Substitutions in an antibody Fv modelled against ATP-dependent DNA helicase II

The surface covered by the binder is a patch of strands and neighbouring loops on ATP-dependent DNA helicase II from Actinomycetota, whose sequence here may represent a single domain. All structures and binding outcomes below are computed, and none has been measured.

Target sequence: MKPRASGQRRVIPGSPFNVPDPGPGESYDIDDQVVHDRHGLGRVIEKTGDHEVVVNFGSTCRRIPLPSTKLTKL

Starting Fv: VH: QVQLVQSGAEVKKPGSSVKVSCKASGYTFTDSANHWVRQAPGQGLEWMGWIQPGLDLTQYNEKFKGRVTITADKSTSTAYMELSSLRSEDTAVYYCARYYNYEYYWGQGTTVTVSS VL: DIQMTQSPSSLSASVGDRVTITCKASQNVDNQLAWYQQKPGKAPKSLISSANRLQSGVPSRFSGSGSGTDFTLTISSLQPEDFATYFCQQEDDARLTFGQGTKVEIK

In silico complex, binder last:
Amino acid sequence: MKPRASGQRRVIPGSPFNVPDPGPGESYDIDDQVVHDRHGLGRVIEKTGDHEVVVNFGSTCRRIPLPSTKLTKL
Amino acid sequence: QVQLVQSGAEVKKPGSSVKVSCKASGYTFTDSANHWVRQAPGQGLEWMGWIQPGLDLTQYNEKFKGRVTITADKSTSTAYMELSSLRSEDTAVYYCARYYNYEYYWGQGTTVTVSS
Amino acid sequence: DIQMTQSPSSLSASVGDRVTITCKASQNVDNQLAWYQQKPGKAPKSLISSANRLQSGVPSRFSGSGSGTDFTLTISSLQPEDFATYFCQQEDDARLTFGQGTKVEIK
């Protein structure tokens, strides 16, 4: 599968820069509790445009591009 | 459009405190963090902390923890940074900044001069 | 904290030169890296986000590359208005950290 141009997405075989296709995305609001596969339990502290959230995991606050297969809303 | 307008320049004596304001417009103030960054003359940028006004949640750079207090007034869409126990090395331009859509929007800066 | 190290700290160049500035993060930040231009007495101006996303109104002679820990800002043909200080900033952790800056001066 090779989505091009229409979504500003490009899959280049073997490239470390490939971006997964957006799947059906969770909708996140500020103060939602979430679990990240790598960072654990967190809370949404910021919505940055339609494509990112900032999540406070306690020791770190991370920008998470959306949709994310690693982020689960609780 | 997004605007961050900061309070005017300050001249302070060592040991005193300064409180800089940052009035936000053109976006929902409670939806994103307000960051504070300073720059000493001829030096790089140094992050001081942030506040999320919607959650009243803060995080501080450990270097400044204990001397810096960041607050927000939601009714006026204004963030504040107060730095206490001022020293001459605190002479700097203080910026507020806000992230949106892949970009930080910066206030114009507030010069704080600490001298006897 | 994620430490950002820029190289060089300063350089001298002539109009028309190709200029390359590097930035190294102390840990993987994926593509979460921004570049700023700053002129004396002014707030930083965003040039590039997400390692290679050129911001609106920024001339195409500016470009960014890299991922992970190693990043490069390139000015393909230096112009008189490009004499400034350039900073990198990681965008991965909301506890912002910046490179120390690279001053680009006229030769």

The patch includes target strand residues Ile45, Glu46, Thr48, His51, Glu52, Val54, Asn56 and Cys61 through Pro65, with loop residues Ile30, His39, Ser59 and Thr60. Binder residues are marked HC (heavy chain) or LC (light chain) and numbered sequentially along each chain rather than by an antibody scheme. The starting Fv cannot be placed reliably on the target.

Step 1. The variant with HC Ser32His and HC Tyr99Phe underperforms the starting design in predicted binding. The substitutions put a ring into CDR-H1 and remove a hydroxyl from CDR-H3. Neither design has a reliable pose, so contacts cannot explain the difference, and the starting design is kept.

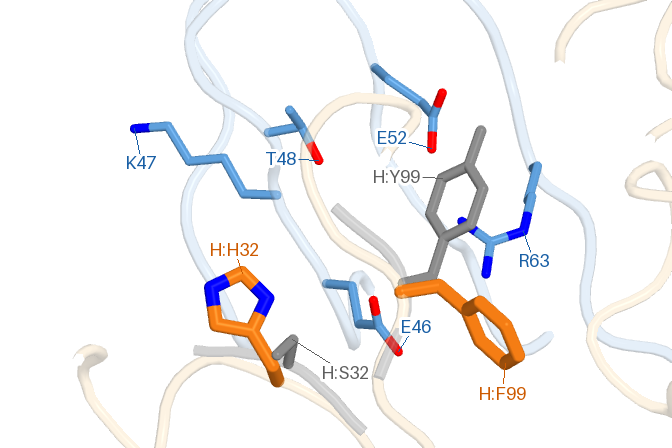
HC Ser32His and HC Tyr99Phe near target Glu46, Lys47, Thr48, Glu52 and Arg63, with old side chains gray, new ones orange and target residues blue. Throughout, dashed lines are the polar contacts of just the one model drawn; a bond that most other predictions lack is treated as absent in the text.

Step 2. In the model, HC Gln52Leu with LC Asp92Glu appears to boost binding greatly, and a well-defined pose emerges. In CDR-H2, HC Leu52 rests against target Ile45 and Glu46. In CDR-L3, LC Glu92 forms a salt bridge with target Arg62 and a main-chain hydrogen bond with target Arg63. Leucine plausibly suits the nonpolar isoleucine better than glutamine does, and glutamate carries its charge one carbon farther than aspartate. Their shares of the gain are unresolved, and both are carried forward.

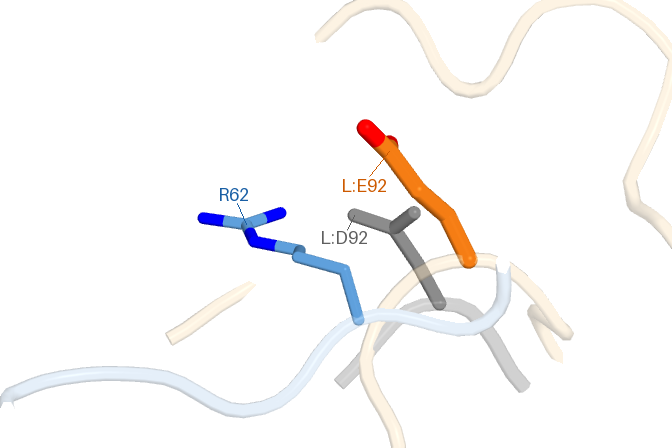
LC Asp92Glu beside target Arg62.

Step 3. Once HC Asp31Lys and HC Leu57Met are made, the predicted interaction is strengthened. In CDR-H1, HC Asp31 only grazes target Ile30 and Glu46, whereas lysine packs against Ile30. In CDR-H2, HC Met57 keeps the leucine's contact with target Ile45 and also reaches target Asn56. Longer, flexible side chains may cover this surface more fully. The pair joins the best design so far.

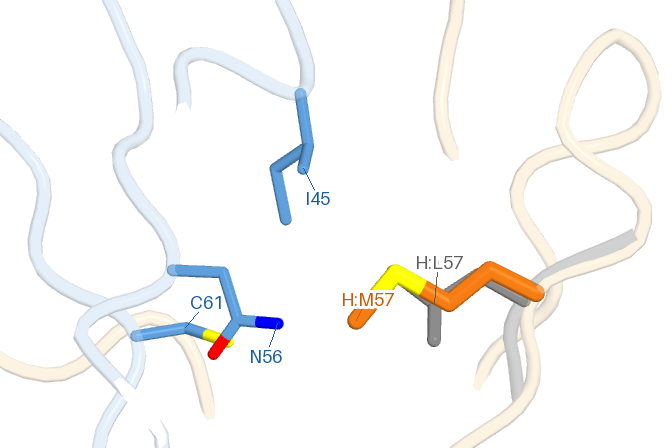
HC Leu57Met with target Ile45, Asn56 and Cys61.

Step 4. With HC Ser32Pro and LC Glu92Asp, the modelled binder holds the target far less firmly and loses its defined pose. HC Ser32 has only marginal contact with target Glu46, but proline could distort CDR-H1. The shorter aspartate may fall short of target Arg62, which LC Glu92 both lies against and pairs with. Either could be responsible, and neither is kept.

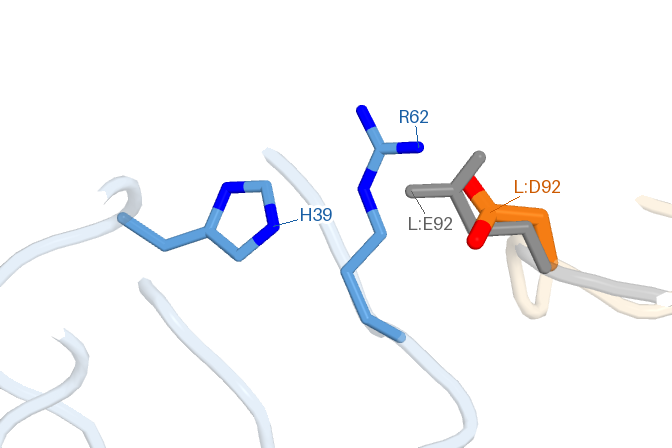
LC Glu92Asp near target His39 and Arg62, with the variant laid onto the earlier design's pose.

Step 5. Together, HC Tyr100His, LC Gln32Tyr and LC Ala94Leu are expected to strengthen the complex. In CDR-L1, LC Gln32 hydrogen-bonds to the backbone of target Arg63 and touches Pro65. The tyrosine instead spreads over target Glu52, Arg63, Ile64 and Pro65 and hydrogen-bonds to Glu52. In CDR-L3, LC Leu94 retains the alanine's packing and main-chain bond with target Cys61 while adding target Val54. In CDR-H3, HC His100 gives up the tyrosine's contact with target Thr48 and Gly49.

The pose also shifts. HC Tyr99 moves from target Thr48 to pack and hydrogen-bond with Glu52, and HC Gln59 bonds to the backbone of target Ser59. HC Lys31 leaves target Ile30, and HC Trp50 leaves target Ile45. Broader LC packing is a plausible source of the gain, although no substitution is tested alone. All three are carried forward.

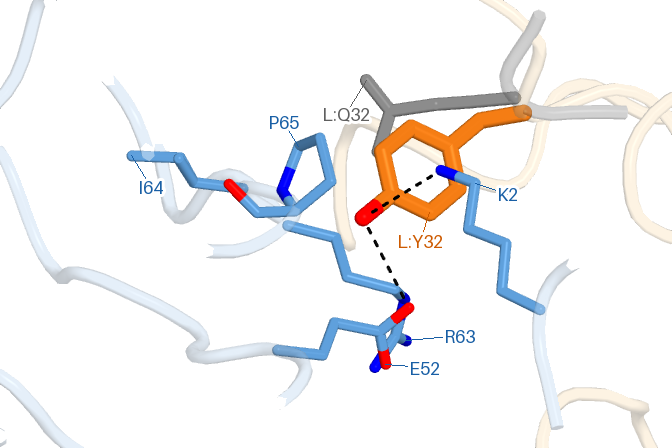
LC Gln32Tyr with target Lys2, Glu52, Arg63, Ile64 and Pro65.

Step 6. The variant with HC Thr28Asn, HC Lys31Asp and LC Val29Ile roughly parallels the best design so far in predicted binding. HC 28 and LC 29 have no lasting target contact before or after, and either residue at HC 31 merely brushes target Glu46. Some CDR-L3 packing against target Arg62 and Thr60 lapses without evident cost. The variant is not adopted.

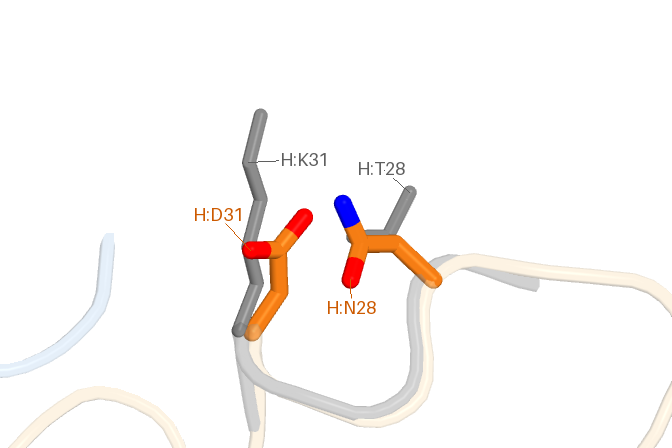
HC Lys31Asp and HC Thr28Asn, with no target residue near enough to draw.

Step 7. Computationally, HC Asn34Met with LC Glu91Gln appears to be about neutral. HC 34 stays off the target. LC 91 bonds to target Arg63 through its own backbone, which probably explains why its charge can be removed. LC Leu94 gains contact with target Arg63, while HC Leu55, Met57 and Tyr102 lose some packing. Neither substitution is kept.

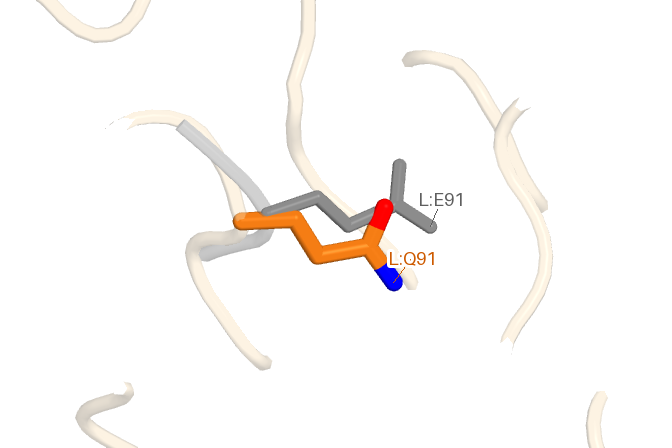
LC Glu91Gln, with no target residue near enough to draw.

Step 8. Once HC Leu52Gly and HC Tyr104Ser are made, the predicted interaction is undermined. Glycine has no side chain to replace the leucine against target Ile45 and Glu46, and serine in CDR-H3 loses the tyrosine's hydrogen bond to target Arg63. HC Leu55 also lifts off target Ile30 and Ile45, and HC Tyr99 loses its bond to target Glu52. New contacts from HC Pro53 to target Glu46, and from HC His100 and Asn101 to target Thr48, apparently do not compensate. The variant is dropped.

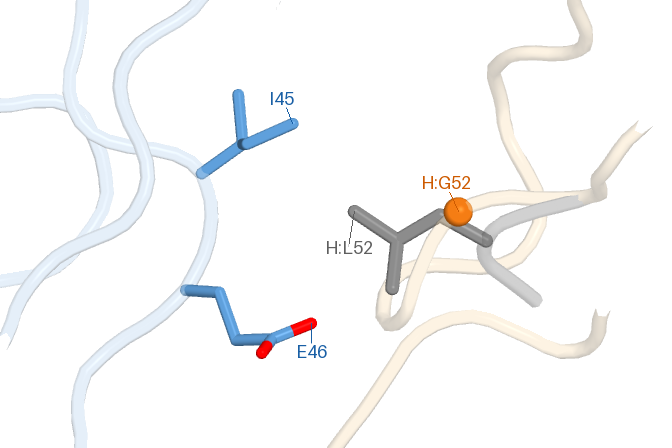
HC Leu52Gly beside target Ile45 and Glu46.

Step 9. With HC Leu52Val and LC Tyr32Ala, the binder is predicted to grip the target far less firmly, and it can no longer be placed reliably. Valine has less reach toward target Ile45 and Glu46, and alanine cannot span target Glu52 and Arg63 through Pro65. Trimming both chains at once probably removes too much support, so the best design so far stands.

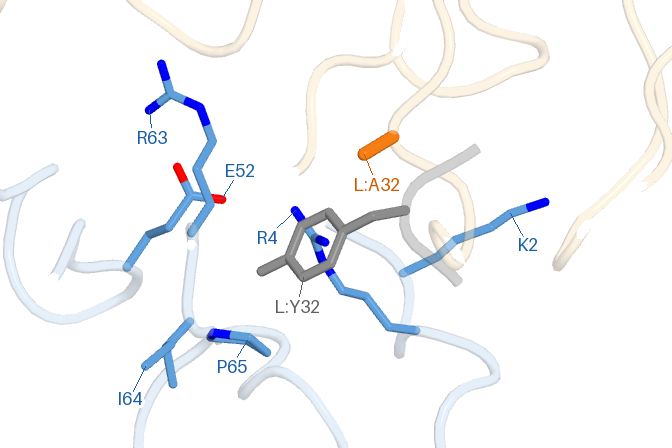
LC Tyr32Ala with target Lys2, Arg4, Glu52, Arg63, Ile64 and Pro65.

Step 10. HC Thr28Asn and LC Val29Ile are expected to leave the complex essentially unchanged. As in step 6, neither position engages the target. LC Asp93 stops packing against target Arg62, and LC Arg95 against target Thr60, suggesting that these contacts contribute little. The pair is not carried forward.

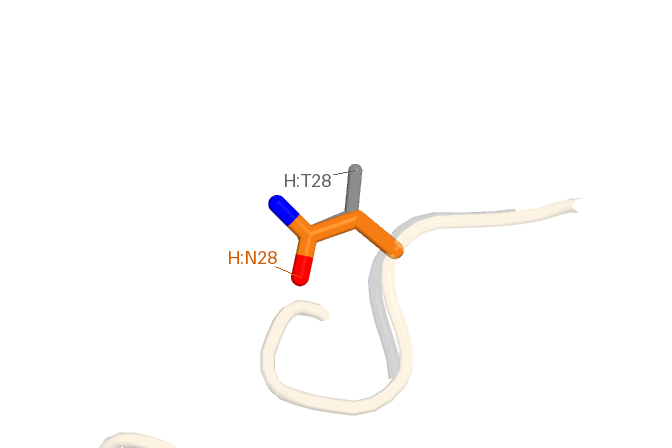
HC Thr28Asn, with no target residue near enough to draw.

Step 11. The variant with HC Lys31Asp, HC Asn34Met and LC Glu91Gln about matches the best design so far in computed binding. HC 31 still only skims target Glu46, HC 34 remains clear, and LC 91 keeps its backbone bond to target Arg63. LC Asp93 gains a hydrogen bond to target Thr60 as LC Arg95 leaves it, and HC Tyr102 loses its packing on target Thr48 and Glu52. These exchanges may offset one another, and nothing is adopted.

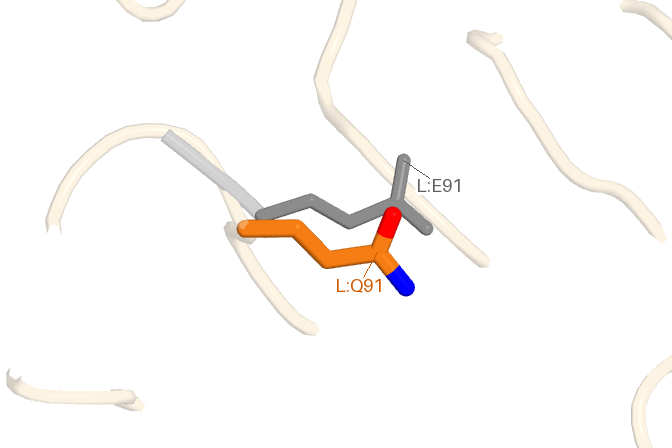
LC Glu91Gln, shown without target residues because none lies close by.

Step 12. In the prediction, HC Ala33His, HC Tyr102Glu and LC Ser50Asp appear to compromise binding severely, leaving no dependable pose. The backbone of HC Ala33 bonds to target Glu46, an approach that histidine might crowd. HC Tyr102 lies against target Thr48 and Glu52, where glutamate would exchange a ring for a potentially repulsive charge. LC Ser50, in CDR-L2, has no stable contact to lose. The cause is not isolated, and all three are discarded.

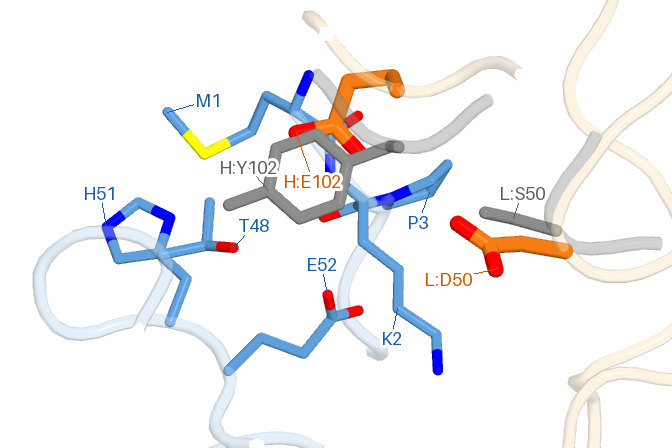
HC Tyr102Glu and LC Ser50Asp near target Met1, Lys2, Pro3, Thr48, His51 and Glu52, with the variant laid onto the earlier design's pose.

Step 13. Once HC Ser32Arg, LC Glu92Tyr and LC Arg95Tyr are made, the modelled interaction is weakened. Unlike the serine, HC Arg32 forms a salt bridge with target Glu46 and a hydrogen bond with Thr48, but it brings positive charge close to target Arg63. LC Tyr92 keeps its packing on target Arg62 and its main-chain bond to Arg63, and it hydrogen-bonds to target His39, but the salt bridge is gone. LC Tyr95 relieves a like-charge approach to target Arg62 while losing Thr60, and HC Gln59 loses its bond to target Ser59. The missing salt bridge and the new repulsion may outweigh the gains. The variant is set aside.

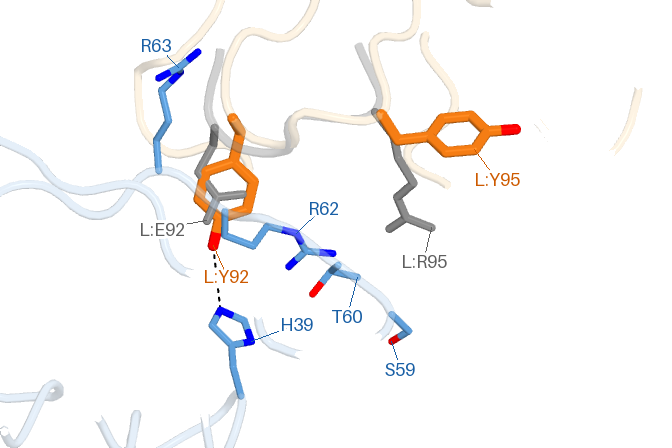
LC Glu92Tyr and LC Arg95Tyr with target His39, Ser59, Thr60, Arg62 and Arg63.

Step 14. With HC Lys31Asp and LC Leu33Phe, the modelled binder holds the target about as firmly. LC 33, in CDR-L1, stays out of contact, and HC 31 remains at the fringe of target Glu46. Reversing the charge at HC 31 again has no evident effect, suggesting that the lysine from step 3 matters little in the shifted pose. The best design so far is retained.

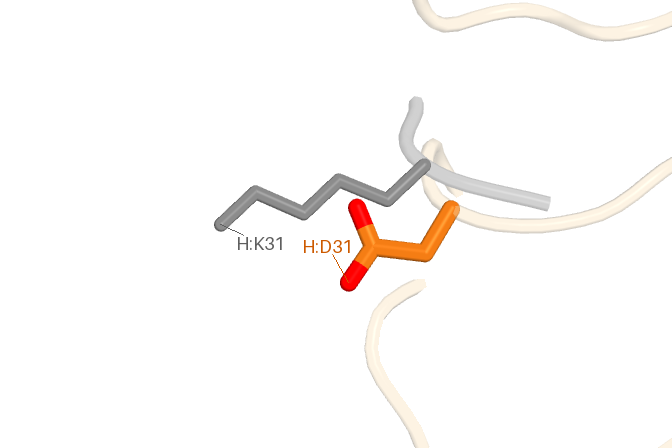
HC Lys31Asp, with no target residue near enough to draw.

Step 15. Combined, HC Ser32Arg, HC Tyr102Val and LC Tyr32Ile are expected to weaken the complex. HC Arg32 again bonds to target Glu46 and Thr48 while approaching the like-charged Arg63. HC Val102 loses the ring's contacts with target Thr48 and Glu52. LC Ile32 still touches target Arg63 and Pro65 but reaches neither Glu52 nor Ile64. Elsewhere, LC Gln27, Glu92 and Arg95 lose contacts with target Arg62 or Thr60. Branched aliphatic side chains seem to cover this area less well than rings, although the arginine may share responsibility. None is kept.

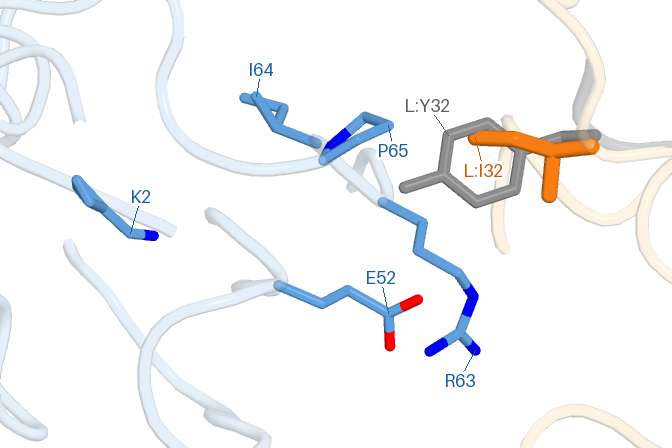
LC Tyr32Ile with target Lys2, Glu52, Arg63, Ile64 and Pro65.

Step 16. The variant with HC Ser32Ala, LC Tyr32Phe and LC Arg53Met is roughly level with the best design so far in predicted binding. HC 32 still just brushes target Glu46, and LC 53, in CDR-L2, stays away from the target. LC Phe32 loses the hydrogen bond to target Glu52 but preserves the tyrosine's packing, suggesting that the ring matters more than the hydroxyl. HC Tyr102 may also compensate, touching target His51 and bonding to the Thr48 backbone, while HC Tyr99 and LC Arg95 lose some packing. The variant is not adopted.

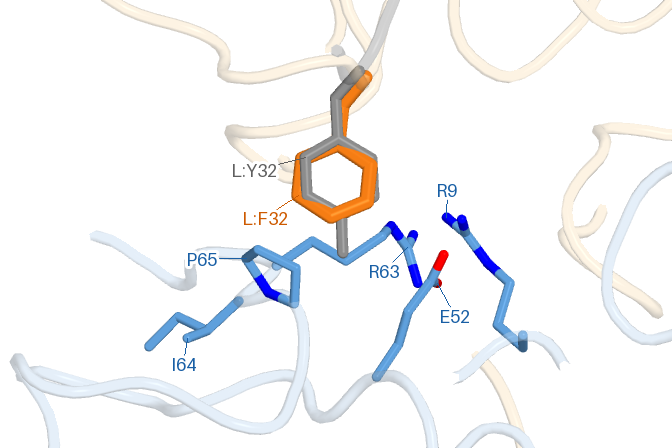
LC Tyr32Phe with target Arg9, Glu52, Arg63, Ile64 and Pro65, with the old binder laid onto the new pose.

The best design overall is the one from step 5. It carries HC Asp31Lys, Gln52Leu, Leu57Met and Tyr100His, together with LC Gln32Tyr, Asp92Glu and Ala94Leu. It is predicted to bind far better than the starting Fv, with a confidently modelled interface.

Final Fv: VH: QVQLVQSGAEVKKPGSSVKVSCKASGYTFTKSANHWVRQAPGQGLEWMGWILPGLDMTQYNEKFKGRVTITADKSTSTAYMELSSLRSEDTAVYYCARYHNYEYYWGQGTTVTVSS VL: DIQMTQSPSSLSASVGDRVTITCKASQNVDNYLAWYQQKPGKAPKSLISSANRLQSGVPSRFSGSGSGTDFTLTISSLQPEDFATYFCQQEEDLRLTFGQGTKVEIK

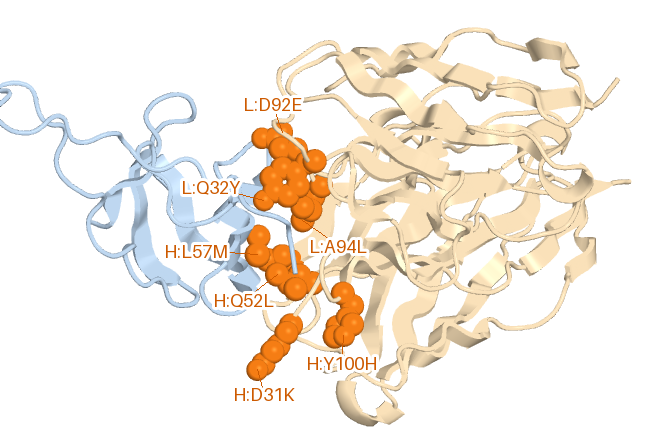
The whole final complex, with the target pale blue, the binder pale orange and side chains that differ from the start as orange spheres.

Because every step combines substitutions, preferences at single positions remain inferences. Around target Ile45, the predictions favor substantial nonpolar side chains, supplied by HC Leu52, Leu55 and Met57. Over target Glu52 and Arg63 through Pro65, they favor an aromatic ring at LC 32, either tyrosine or phenylalanine. HC Tyr99, Tyr102 and Tyr104 add packing and hydrogen bonds across target Thr48, Glu52 and Arg63. At target Arg62, the predictions favor glutamate at LC 92, with LC Asp93 also pairing with the arginine. Beside it, LC Leu94 covers target Val54 and Cys61, and CDR-L3 makes main-chain bonds to Cys61 and Arg63.

The predictions disfavor variants that shrink HC 52, remove the ring at LC 32, or shorten or neutralize LC 92. They also disfavor those that put an acid at HC 102 near target Glu52, or a bulky residue or proline at HC 32. HC 28, 31 and 34 and LC 29, 33, 53 and 91 tolerate the substitutions tried in the final pose, with no predicted gain.